The target is a metalloregulator transcription factor of the ArsR/SmtB family, from Oscillibacter sp. (possibly one domain of it): MIEQRQELNRVAGYFKVLSDCSRIRILTLLLNDEYCVNDLAACLGMSKSAVSHQLRILRSECLVKSHRVGKQVFYSISDTYVQETLTAGKKHILRYFGGGSNRNE
The binder is an 84-residue, mostly helical miniprotein, and its starting sequence is: SELMDVIKDVVDIIDEFMDFMKSDLSPEEKKKVIKELTKEIKKLQKRARKLLEKLREEGKEEEVEIVKFLLFAMWLMRLELAAQ

The two are predicted to dock like this:
Amino acid sequence: MIEQRQELNRVAGYFKVLSDCSRIRILTLLLNDEYCVNDLAACLGMSKSAVSHQLRILRSECLVKSHRVGKQVFYSISDTYVQETLTAGKKHILRYFGGGSNRNE
Amino acid sequence: SELMDVIKDVVDIIDEFMDFMKSDLSPEEKKKVIKELTKEIKKLQKRARKLLEKLREEGKEEEVEIVKFLLFAMWLMRLELAAQ
């Protein structure tokens, strides 16, 4: 169990650094609600083209899906499996990284 | 244990991924490595998903959360490789 936690802390250390990337920020918003490109761009302080580019990558990996409401396209997390995986990842990055790595000690 | 084996294999793949990210490879070499790493990650994700199902049936909730975390880590690597 202590060895298991140490290995998990190594995994978490890498992905805490990546948690601020635009793809993770988009996914974090989509965990709570669906959004169109304009709203994602406004929330994140990103251009619409940058958000659209990231959404193409996320769709190609089957993490997000889209649907049309009137003339707008809204994005959401693909399914419950993806929702659970992302939620667990966000929760455990902070738990394992904060408890075990204290970078720059 | 099967969970510990999966954790160690994820750590090994992260090490390979980090070496690739630091590498100074030609575009042709990069394309080949991305393809092979993505294939390895997908294979390990399939193993992890099977383990997840087994652990859910056994009611091992904490281990289920660990495997979900490992699946998330593997998705992050795939997203970064796809962005290359």

The site is almost entirely helical. It combines the target's N-terminal helix (Glu3 to Phe15), a middle patch around Arg23, Ile24, Leu27, Glu61 and Leu63, and a C-terminal stretch from Tyr81 to Ile93. Greasy residues such as Leu8, Val11, Phe15 and Ile24 sit among charged ones such as Glu3, Arg10, Arg23 and Glu84.

The binder's first helix lies along the target's N-terminal helix, with Met4 and Ile7 making nonpolar contacts and Lys8 and Asp15 making salt bridges to target Glu3 and Arg10. Its second helix contributes Arg49, against Tyr81, and Arg56, paired with Glu84. Its third helix does most of the work, from Glu65 to Glu80. Structures and outcomes alike are model predictions here, and nothing has been tested at the bench. Each step below is compared with the reference, meaning the best design so far.

Step 1 is Leu71→Lys, and predicted affinity is lower. In the reference, binder Leu71 on the third helix rests against target Tyr81. Lys71 doesn't settle into any position the model is sure of, so nothing visible replaces that contact. That may be why the change costs something. The reference stays as it was.

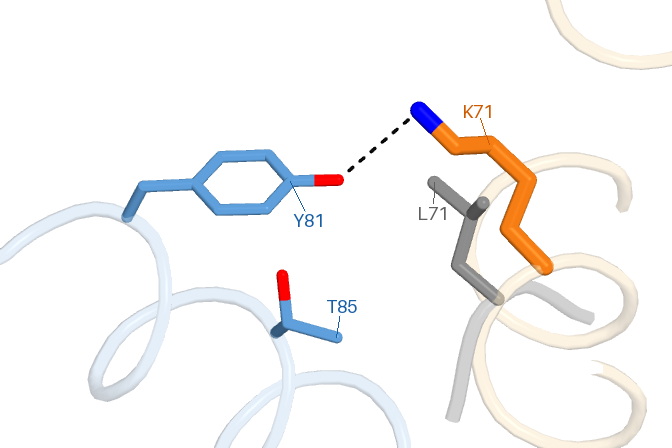
Leu71→Lys on the binder, old side chain in gray and new one in orange, with target Tyr81 and Thr85 in blue. Each close-up shows one of several predicted models, with close polar atoms joined by dashes; the discussion ignores those that don't recur across predictions.

Step 2 is Leu79→Arg, a mutation predicted to diminish binding. Leu79 sits near the end of the third helix, touching target Arg23, Leu58, Glu61 and Leu63. The new arginine has no well-defined placement. A likely problem is its positive charge arriving next to the target's own Arg23. Leu79 is kept.

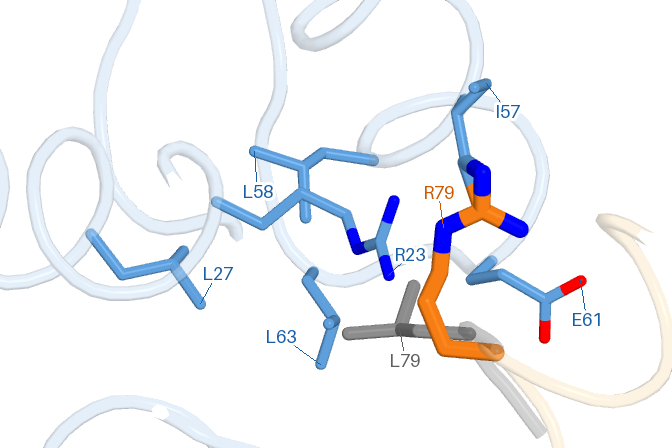
Leu79→Arg on the binder, with target Arg23, Leu27, Ile57, Leu58, Glu61 and Leu63.

Step 3 is Lys68→Leu, and here predicted affinity is higher. Lys68 makes a salt bridge with target Glu84 and touches Ala88. Leu68 gives up the salt bridge but lies against Glu84, Thr85 and Ala88. The gain probably reflects a nonpolar side chain suiting the Ala88 side of this surface better than a charged one. Leu68 joins the reference.

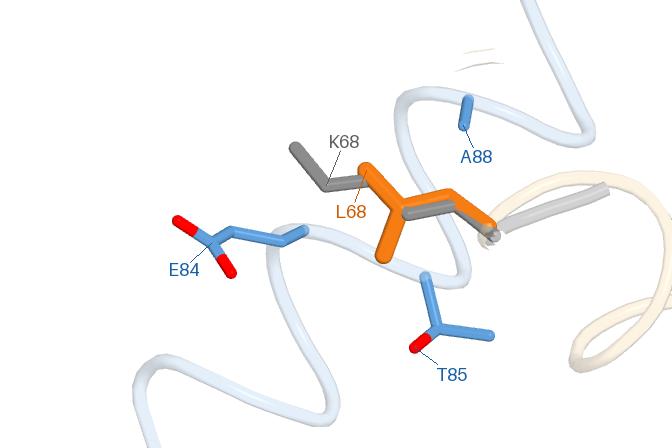
Lys68→Leu on the binder, with target Glu84, Thr85 and Ala88.

Step 4 is Arg56→Trp, and predicted affinity is much lower. Arg56, on the second helix, holds a salt bridge with target Glu84. Trp56 makes no lasting contact with the target at all, and Leu71 loses its contact with Tyr81, while Phe72 picks up one with Phe15. The simplest inference is that an uncharged ring can't replace the arginine's pairing with Glu84. Arg56 stays.

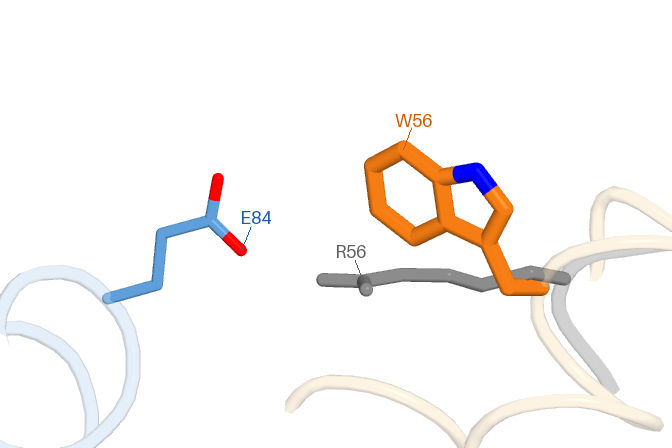
Arg56→Trp on the binder, with target Glu84.

Step 5 is Arg49→Tyr/Phe72→Tyr, and the pair is predicted to diminish binding. Tyr49 still lies against target Tyr81, as Arg49 does. Phe72 sits in a mostly nonpolar part of the site, touching Thr85, Leu86, Gly89 and Ile93; Tyr72 keeps only Leu86 and Gly89. Leu71 also loses Tyr81. The added hydroxyl at position 72 may fit this greasy surroundings poorly, but the two mutations came together and can't be separated. Neither is carried forward.

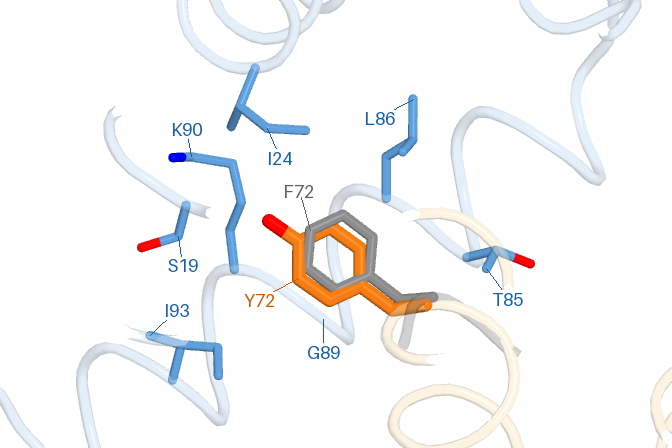
Phe72→Tyr on the binder, with target Ser19, Ile24, Thr85, Leu86, Gly89, Lys90 and Ile93.

Step 6 is Leu71→Asn, and it is predicted to boost binding. Position 71 is back, this time with a short, uncharged polar side chain. Leu71 only rests against target Tyr81, whereas Asn71 hydrogen-bonds to both Tyr81 and Thr85 and also touches Thr85. Phe72 loses its own contact with Thr85. The likely benefit is a polar group meeting the two target hydroxyl residues, something leucine can't offer. The reference now carries Leu68 and Asn71.

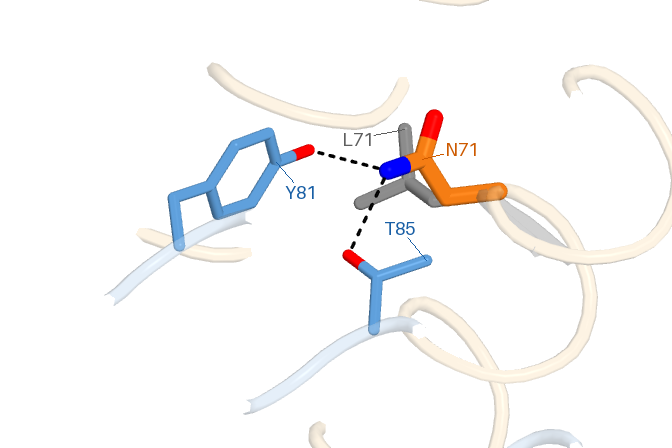
Leu71→Asn on the binder, with target Tyr81 and Thr85.

Step 7 is Arg49→Ile, which leaves predicted affinity much lower. Arg49 lies against target Tyr81 from the second helix. Ile49 makes no lasting contact, and Asn71 loses its hydrogen bond to the same tyrosine. Isoleucine is shorter than arginine, so it may simply not reach. The reference keeps Arg49.

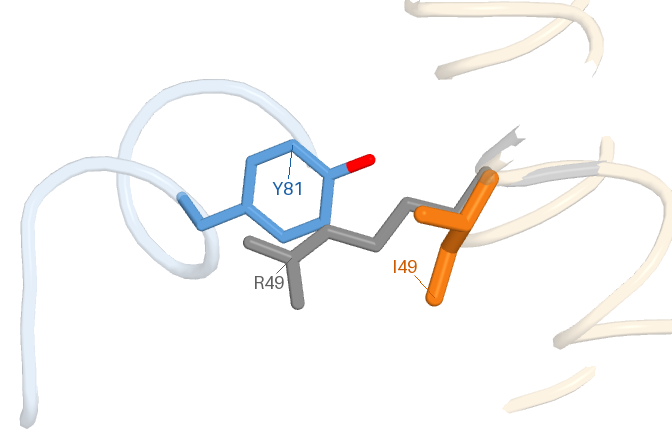
Arg49→Ile on the binder, with target Tyr81.

Step 8 is Ile14→Glu/Leu68→Trp, and predicted affinity falls a lot. Glu14 touches the same target residues as Ile14 did, Val11 and Tyr14. Trp68 touches more than Leu68: Tyr81 and Thr85 as well as Glu84 and Ala88. So the contact lists alone look fine. One plausible cost is a negative charge placed against nonpolar Val11, and binder Glu80 also ends up close to target Asp20, which has the same charge. Which mutation does the harm isn't resolved, and both are dropped.

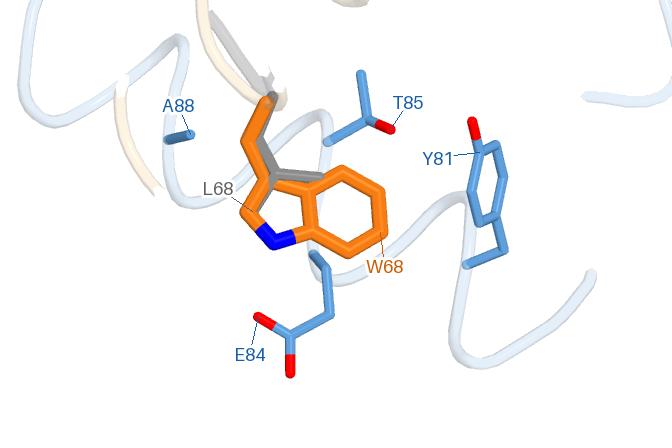
Leu68→Trp on the binder, with target Tyr81, Glu84, Thr85 and Ala88.

Step 9 is Asp15→Val/Glu65→Asp, and predicted affinity is essentially unchanged. Asp15 hydrogen-bonds to target Tyr14 in this reference, while Val15 only grazes it. Asp65 keeps the salt bridge that Glu65 makes with Lys91 and adds a hydrogen bond to His92. Keeping the negative charge at 65 probably helps that end hold steady, though a small loss at one position could be hiding a small gain at the other. The reference doesn't change.

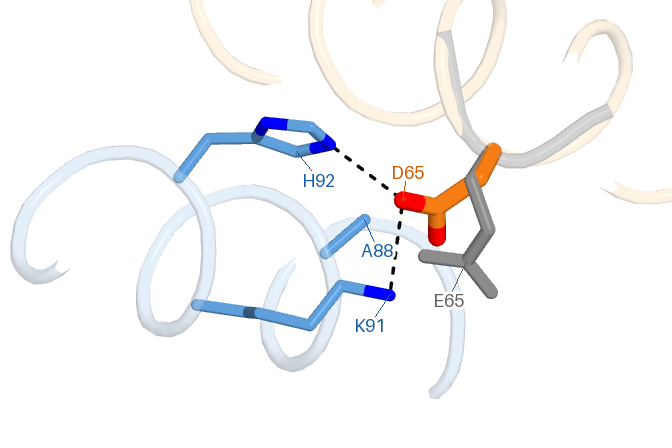
Glu65→Asp on the binder, with target Ala88, Lys91 and His92.

Step 10 is Glu80→Ile, and predicted affinity is much lower. Glu80, near the end of the third helix, forms a salt bridge with target Arg23. Ile80 touches Leu18 instead. That is a reasonable greasy contact, but it presumably doesn't make up for leaving Arg23 without its negative partner. Glu80 remains.

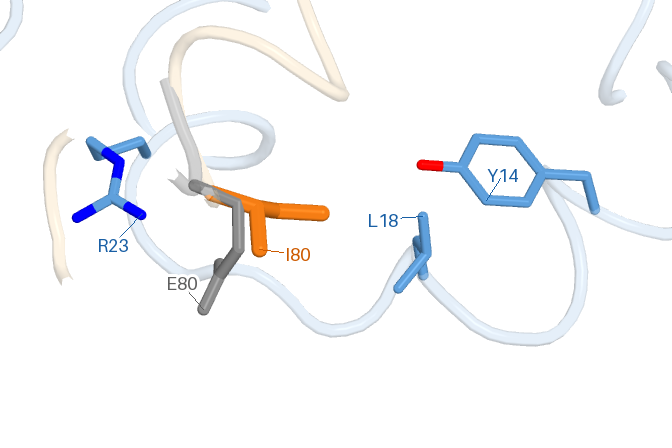
Glu80→Ile on the binder, with target Tyr14, Leu18 and Arg23.

Step 11 is Arg49→Asn/Ile66→Val, a pair predicted to diminish binding strongly. Asn49 hydrogen-bonds to target Tyr81, and Val66 still touches Leu8 as Ile66 does. Elsewhere, Leu79 gains Ile57, but Asn71 loses both its hydrogen bond and its contact with Thr85. That loss may be part of the cost, though the contacts don't fully account for so large a drop or say which mutation causes it. Arg49 and Ile66 both stay.

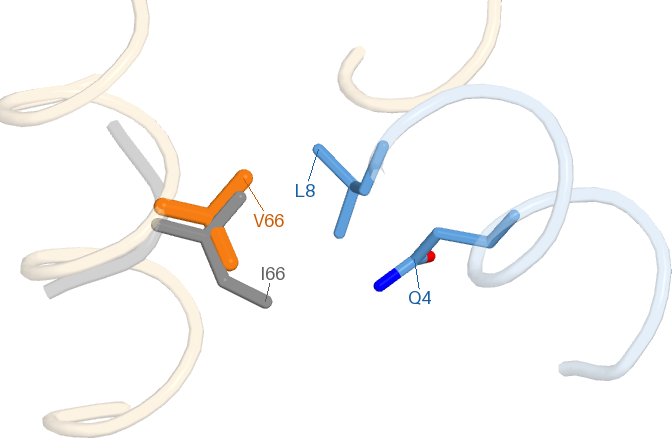
Ile66→Val on the binder, with target Gln4 and Leu8.

Step 12 is Glu65→Pro, and predicted affinity is lower. Glu65 sits at the start of the binding stretch of the third helix and makes a salt bridge with target Lys91. Pro65 has no charge to offer and makes only slight contact with Ala88 and His92. Losing the negative charge is the likeliest reason, and proline is also a poor fit within a helix. Glu65 is retained.

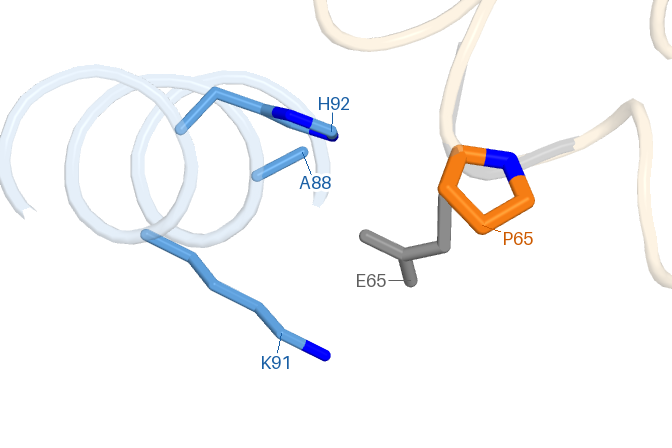
Glu65→Pro on the binder, with target Ala88, Lys91 and His92.

Step 13 is Phe72→His, and it is predicted to diminish binding. Phe72 touches target Ile24, Leu86, Gly89 and Ile93. His72 reaches Phe15, Thr85, Leu86 and Gly89, and its side chain hydrogen-bonds to the backbone of Thr85, but both isoleucines are lost. Nearby, Glu65 and Leu68 gain contacts while Leu79 loses Arg23. A more polar ring is probably less at home among these nonpolar residues, in line with the tyrosine tried here earlier as part of a pair. Phe72 holds its place.

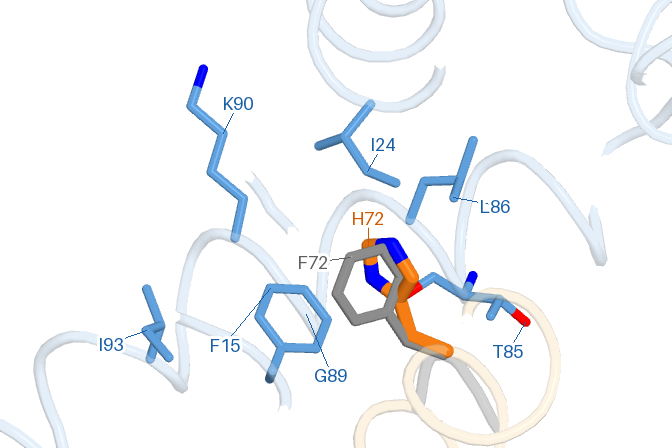
Phe72→His on the binder, with target Phe15, Ile24, Thr85, Leu86, Gly89, Lys90 and Ile93.

Step 14 is Leu3→Val, and predicted affinity is about the same. Leu3, near the start of the first helix, has only a marginal contact with target Gln4, and so does Val3. Swapping one nonpolar side chain for a slightly smaller one at the rim plausibly matters little. The reference keeps Leu3.

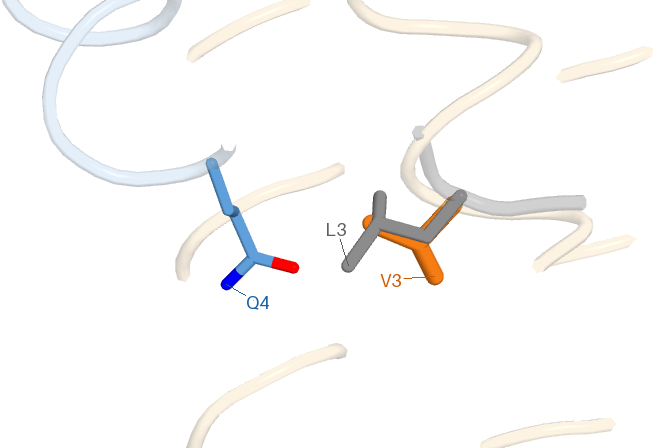
Leu3→Val on the binder, with target Gln4.

Step 15 is Leu76→Met/Leu79→Ala, and predicted affinity is higher. Leu76 touches target Phe15 and Ile24; Met76 keeps both and adds Leu27. Leu79 touches Arg23, Leu58, Glu61 and Leu63, while Ala79 keeps only Arg23. The extra reach of methionine into a nonpolar patch may be what helps, but the two mutations came together, so the credit can't be assigned. Both enter the reference.

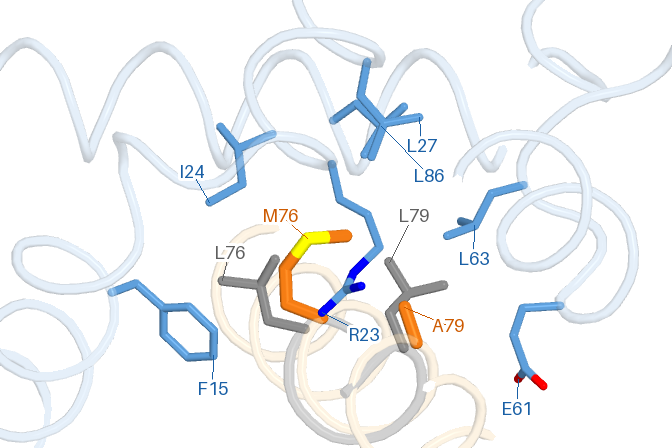
Leu76→Met and Leu79→Ala on the binder, with target Phe15, Arg23, Ile24, Leu27, Glu61, Leu63 and Leu86.

Step 16 is Asn71→Gln, and predicted affinity is lower. Gln71 carries the same amide on a longer side chain. It still hydrogen-bonds to target Tyr81 and touches Thr85, but the hydrogen bond to Thr85 is gone. Around it, Met18 loses Tyr14, Leu68 loses Ala88 and Trp75 loses Tyr81, while Glu65 gains a salt bridge with Lys91. The extra length seems to be the drawback. Asn71 stays in the reference.

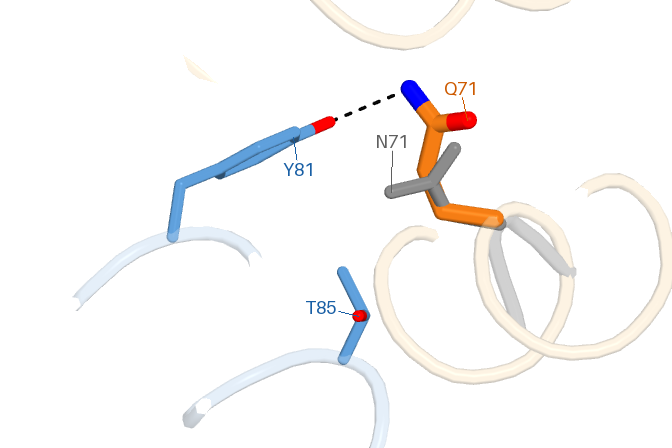
Asn71→Gln on the binder, with target Tyr81 and Thr85.

Step 17 is Ala79→Tyr, which is predicted to diminish binding. Ala79 touches only target Arg23. Tyr79 touches Arg23, Leu27, Gln54, Ile57 and Leu58, and hydrogen-bonds to Gln54. On paper that is a richer set of contacts, and they don't explain the lower prediction. It's a useful reminder that more contact isn't automatically better. The alanine is kept.

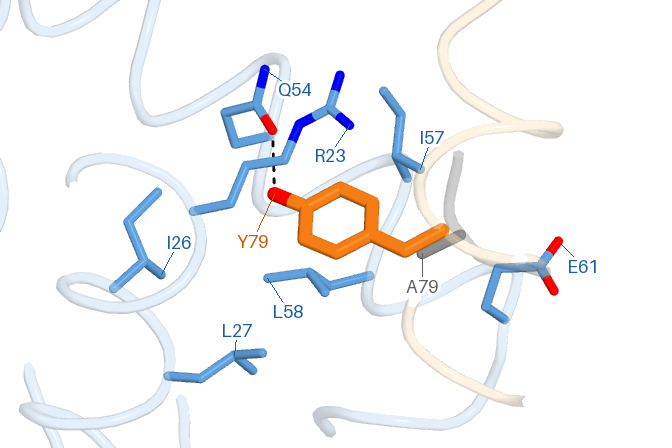
Ala79→Tyr on the binder, with target Arg23, Ile26, Leu27, Gln54, Ile57, Leu58 and Glu61.

Step 18 is Lys8→Arg, with no real change in predicted affinity. Lys8, on the first helix, makes a salt bridge with target Glu3. Arg8 loses it and only brushes Glu7, while Glu65 gains a salt bridge with Lys91. The positive charge is still there beside an acidic patch, which may be why little changes. Lys8 remains in the reference.

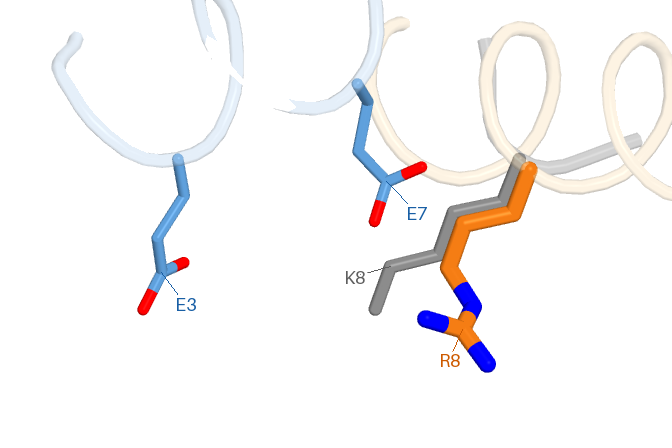
Lys8→Arg on the binder, with target Glu3 and Glu7.

Step 19 is Phe69→Tyr/Ala73→Trp, and predicted affinity is much lower. Phe69 touches target Val11, Ala12 and His92, and Tyr69 loses Ala12. Ala73 touches Phe15, while Trp73 spreads over Val11, Phe15 and Leu18. Meanwhile Asp15 loses its salt bridge with Arg10, and Phe72 loses Phe15. The bulk of tryptophan in place of alanine may be disturbing its neighbours, but the pair can't be split. The reference keeps Phe69 and Ala73.

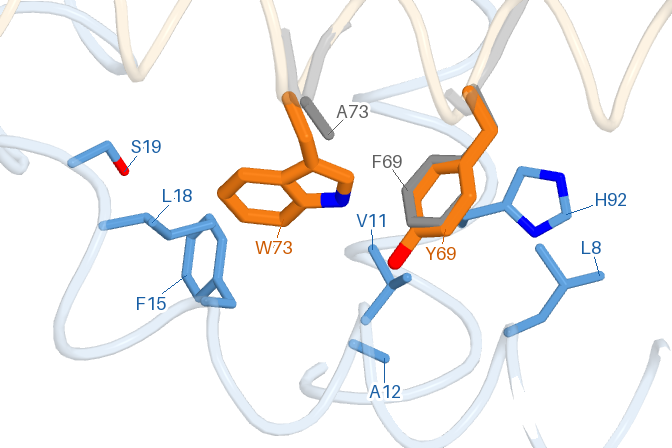
Phe69→Tyr and Ala73→Trp on the binder, with target Leu8, Val11, Ala12, Phe15, Leu18, Ser19 and His92.

The best design overall is therefore the reference from step 15, which carries Lys68→Leu, Leu71→Asn, Leu76→Met and Leu79→Ala. Its predicted affinity is much higher than that of the starting design, and the model is confident in its interface. Its sequence is: SELMDVIKDVVDIIDEFMDFMKSDLSPEEKKKVIKELTKEIKKLQKRARKLLEKLREEGKEEEVEIVLFLNFAMWMMRAELAAQ

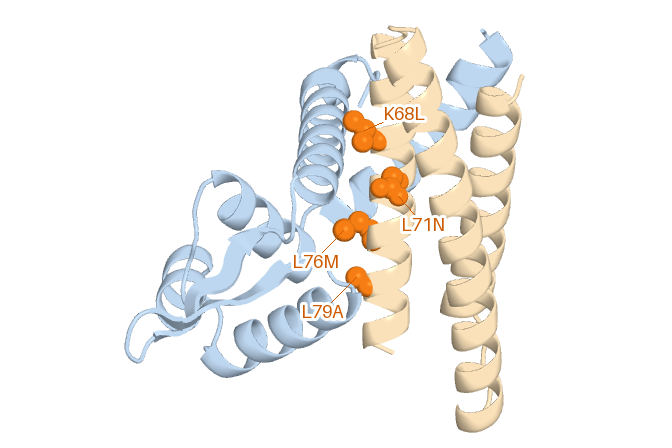
The whole final complex, target in pale blue and binder in pale orange, with the side chains that differ from the start shown as orange spheres.

So what does this target want from a binder? The predictions favor a third helix that carries most of the interface and matches the target's chemistry residue by residue.

Facing target Phe15, Ile24, Leu86 and Ile93, they favor a purely nonpolar aromatic: Phe72 beats histidine, and tyrosine also did worse, though in a pair. Next to Ala88, leucine at 68 is favored over lysine. Between target Tyr81 and Thr85, position 71 calls for a short amide: asparagine is favored over leucine, lysine and the longer glutamine.

The charged pairings deserve respect. Arg56 opposite Glu84 and Glu80 opposite Arg23 both look costly to replace with nonpolar residues. Arg49, against Tyr81, is also best left alone: isoleucine is clearly disfavored, and tyrosine and asparagine did worse too, each alongside a second mutation. At 65, near Lys91, keep an acidic residue and avoid proline.

Near Arg23, position 79 disfavors arginine, and tyrosine does worse than alanine. Alanine there and methionine at 76 are favored as a pair, with their separate shares unknown. Positions 3 and 8 look forgiving of close relatives, so they offer little to gain from conservative swaps. Be wary of charge at 14 and of extra bulk at 73, though both warnings rest on paired mutations. Above all, don't judge a mutation by how much it touches: Tyr79 reaches more of the target than Ala79 and is still predicted to bind less well.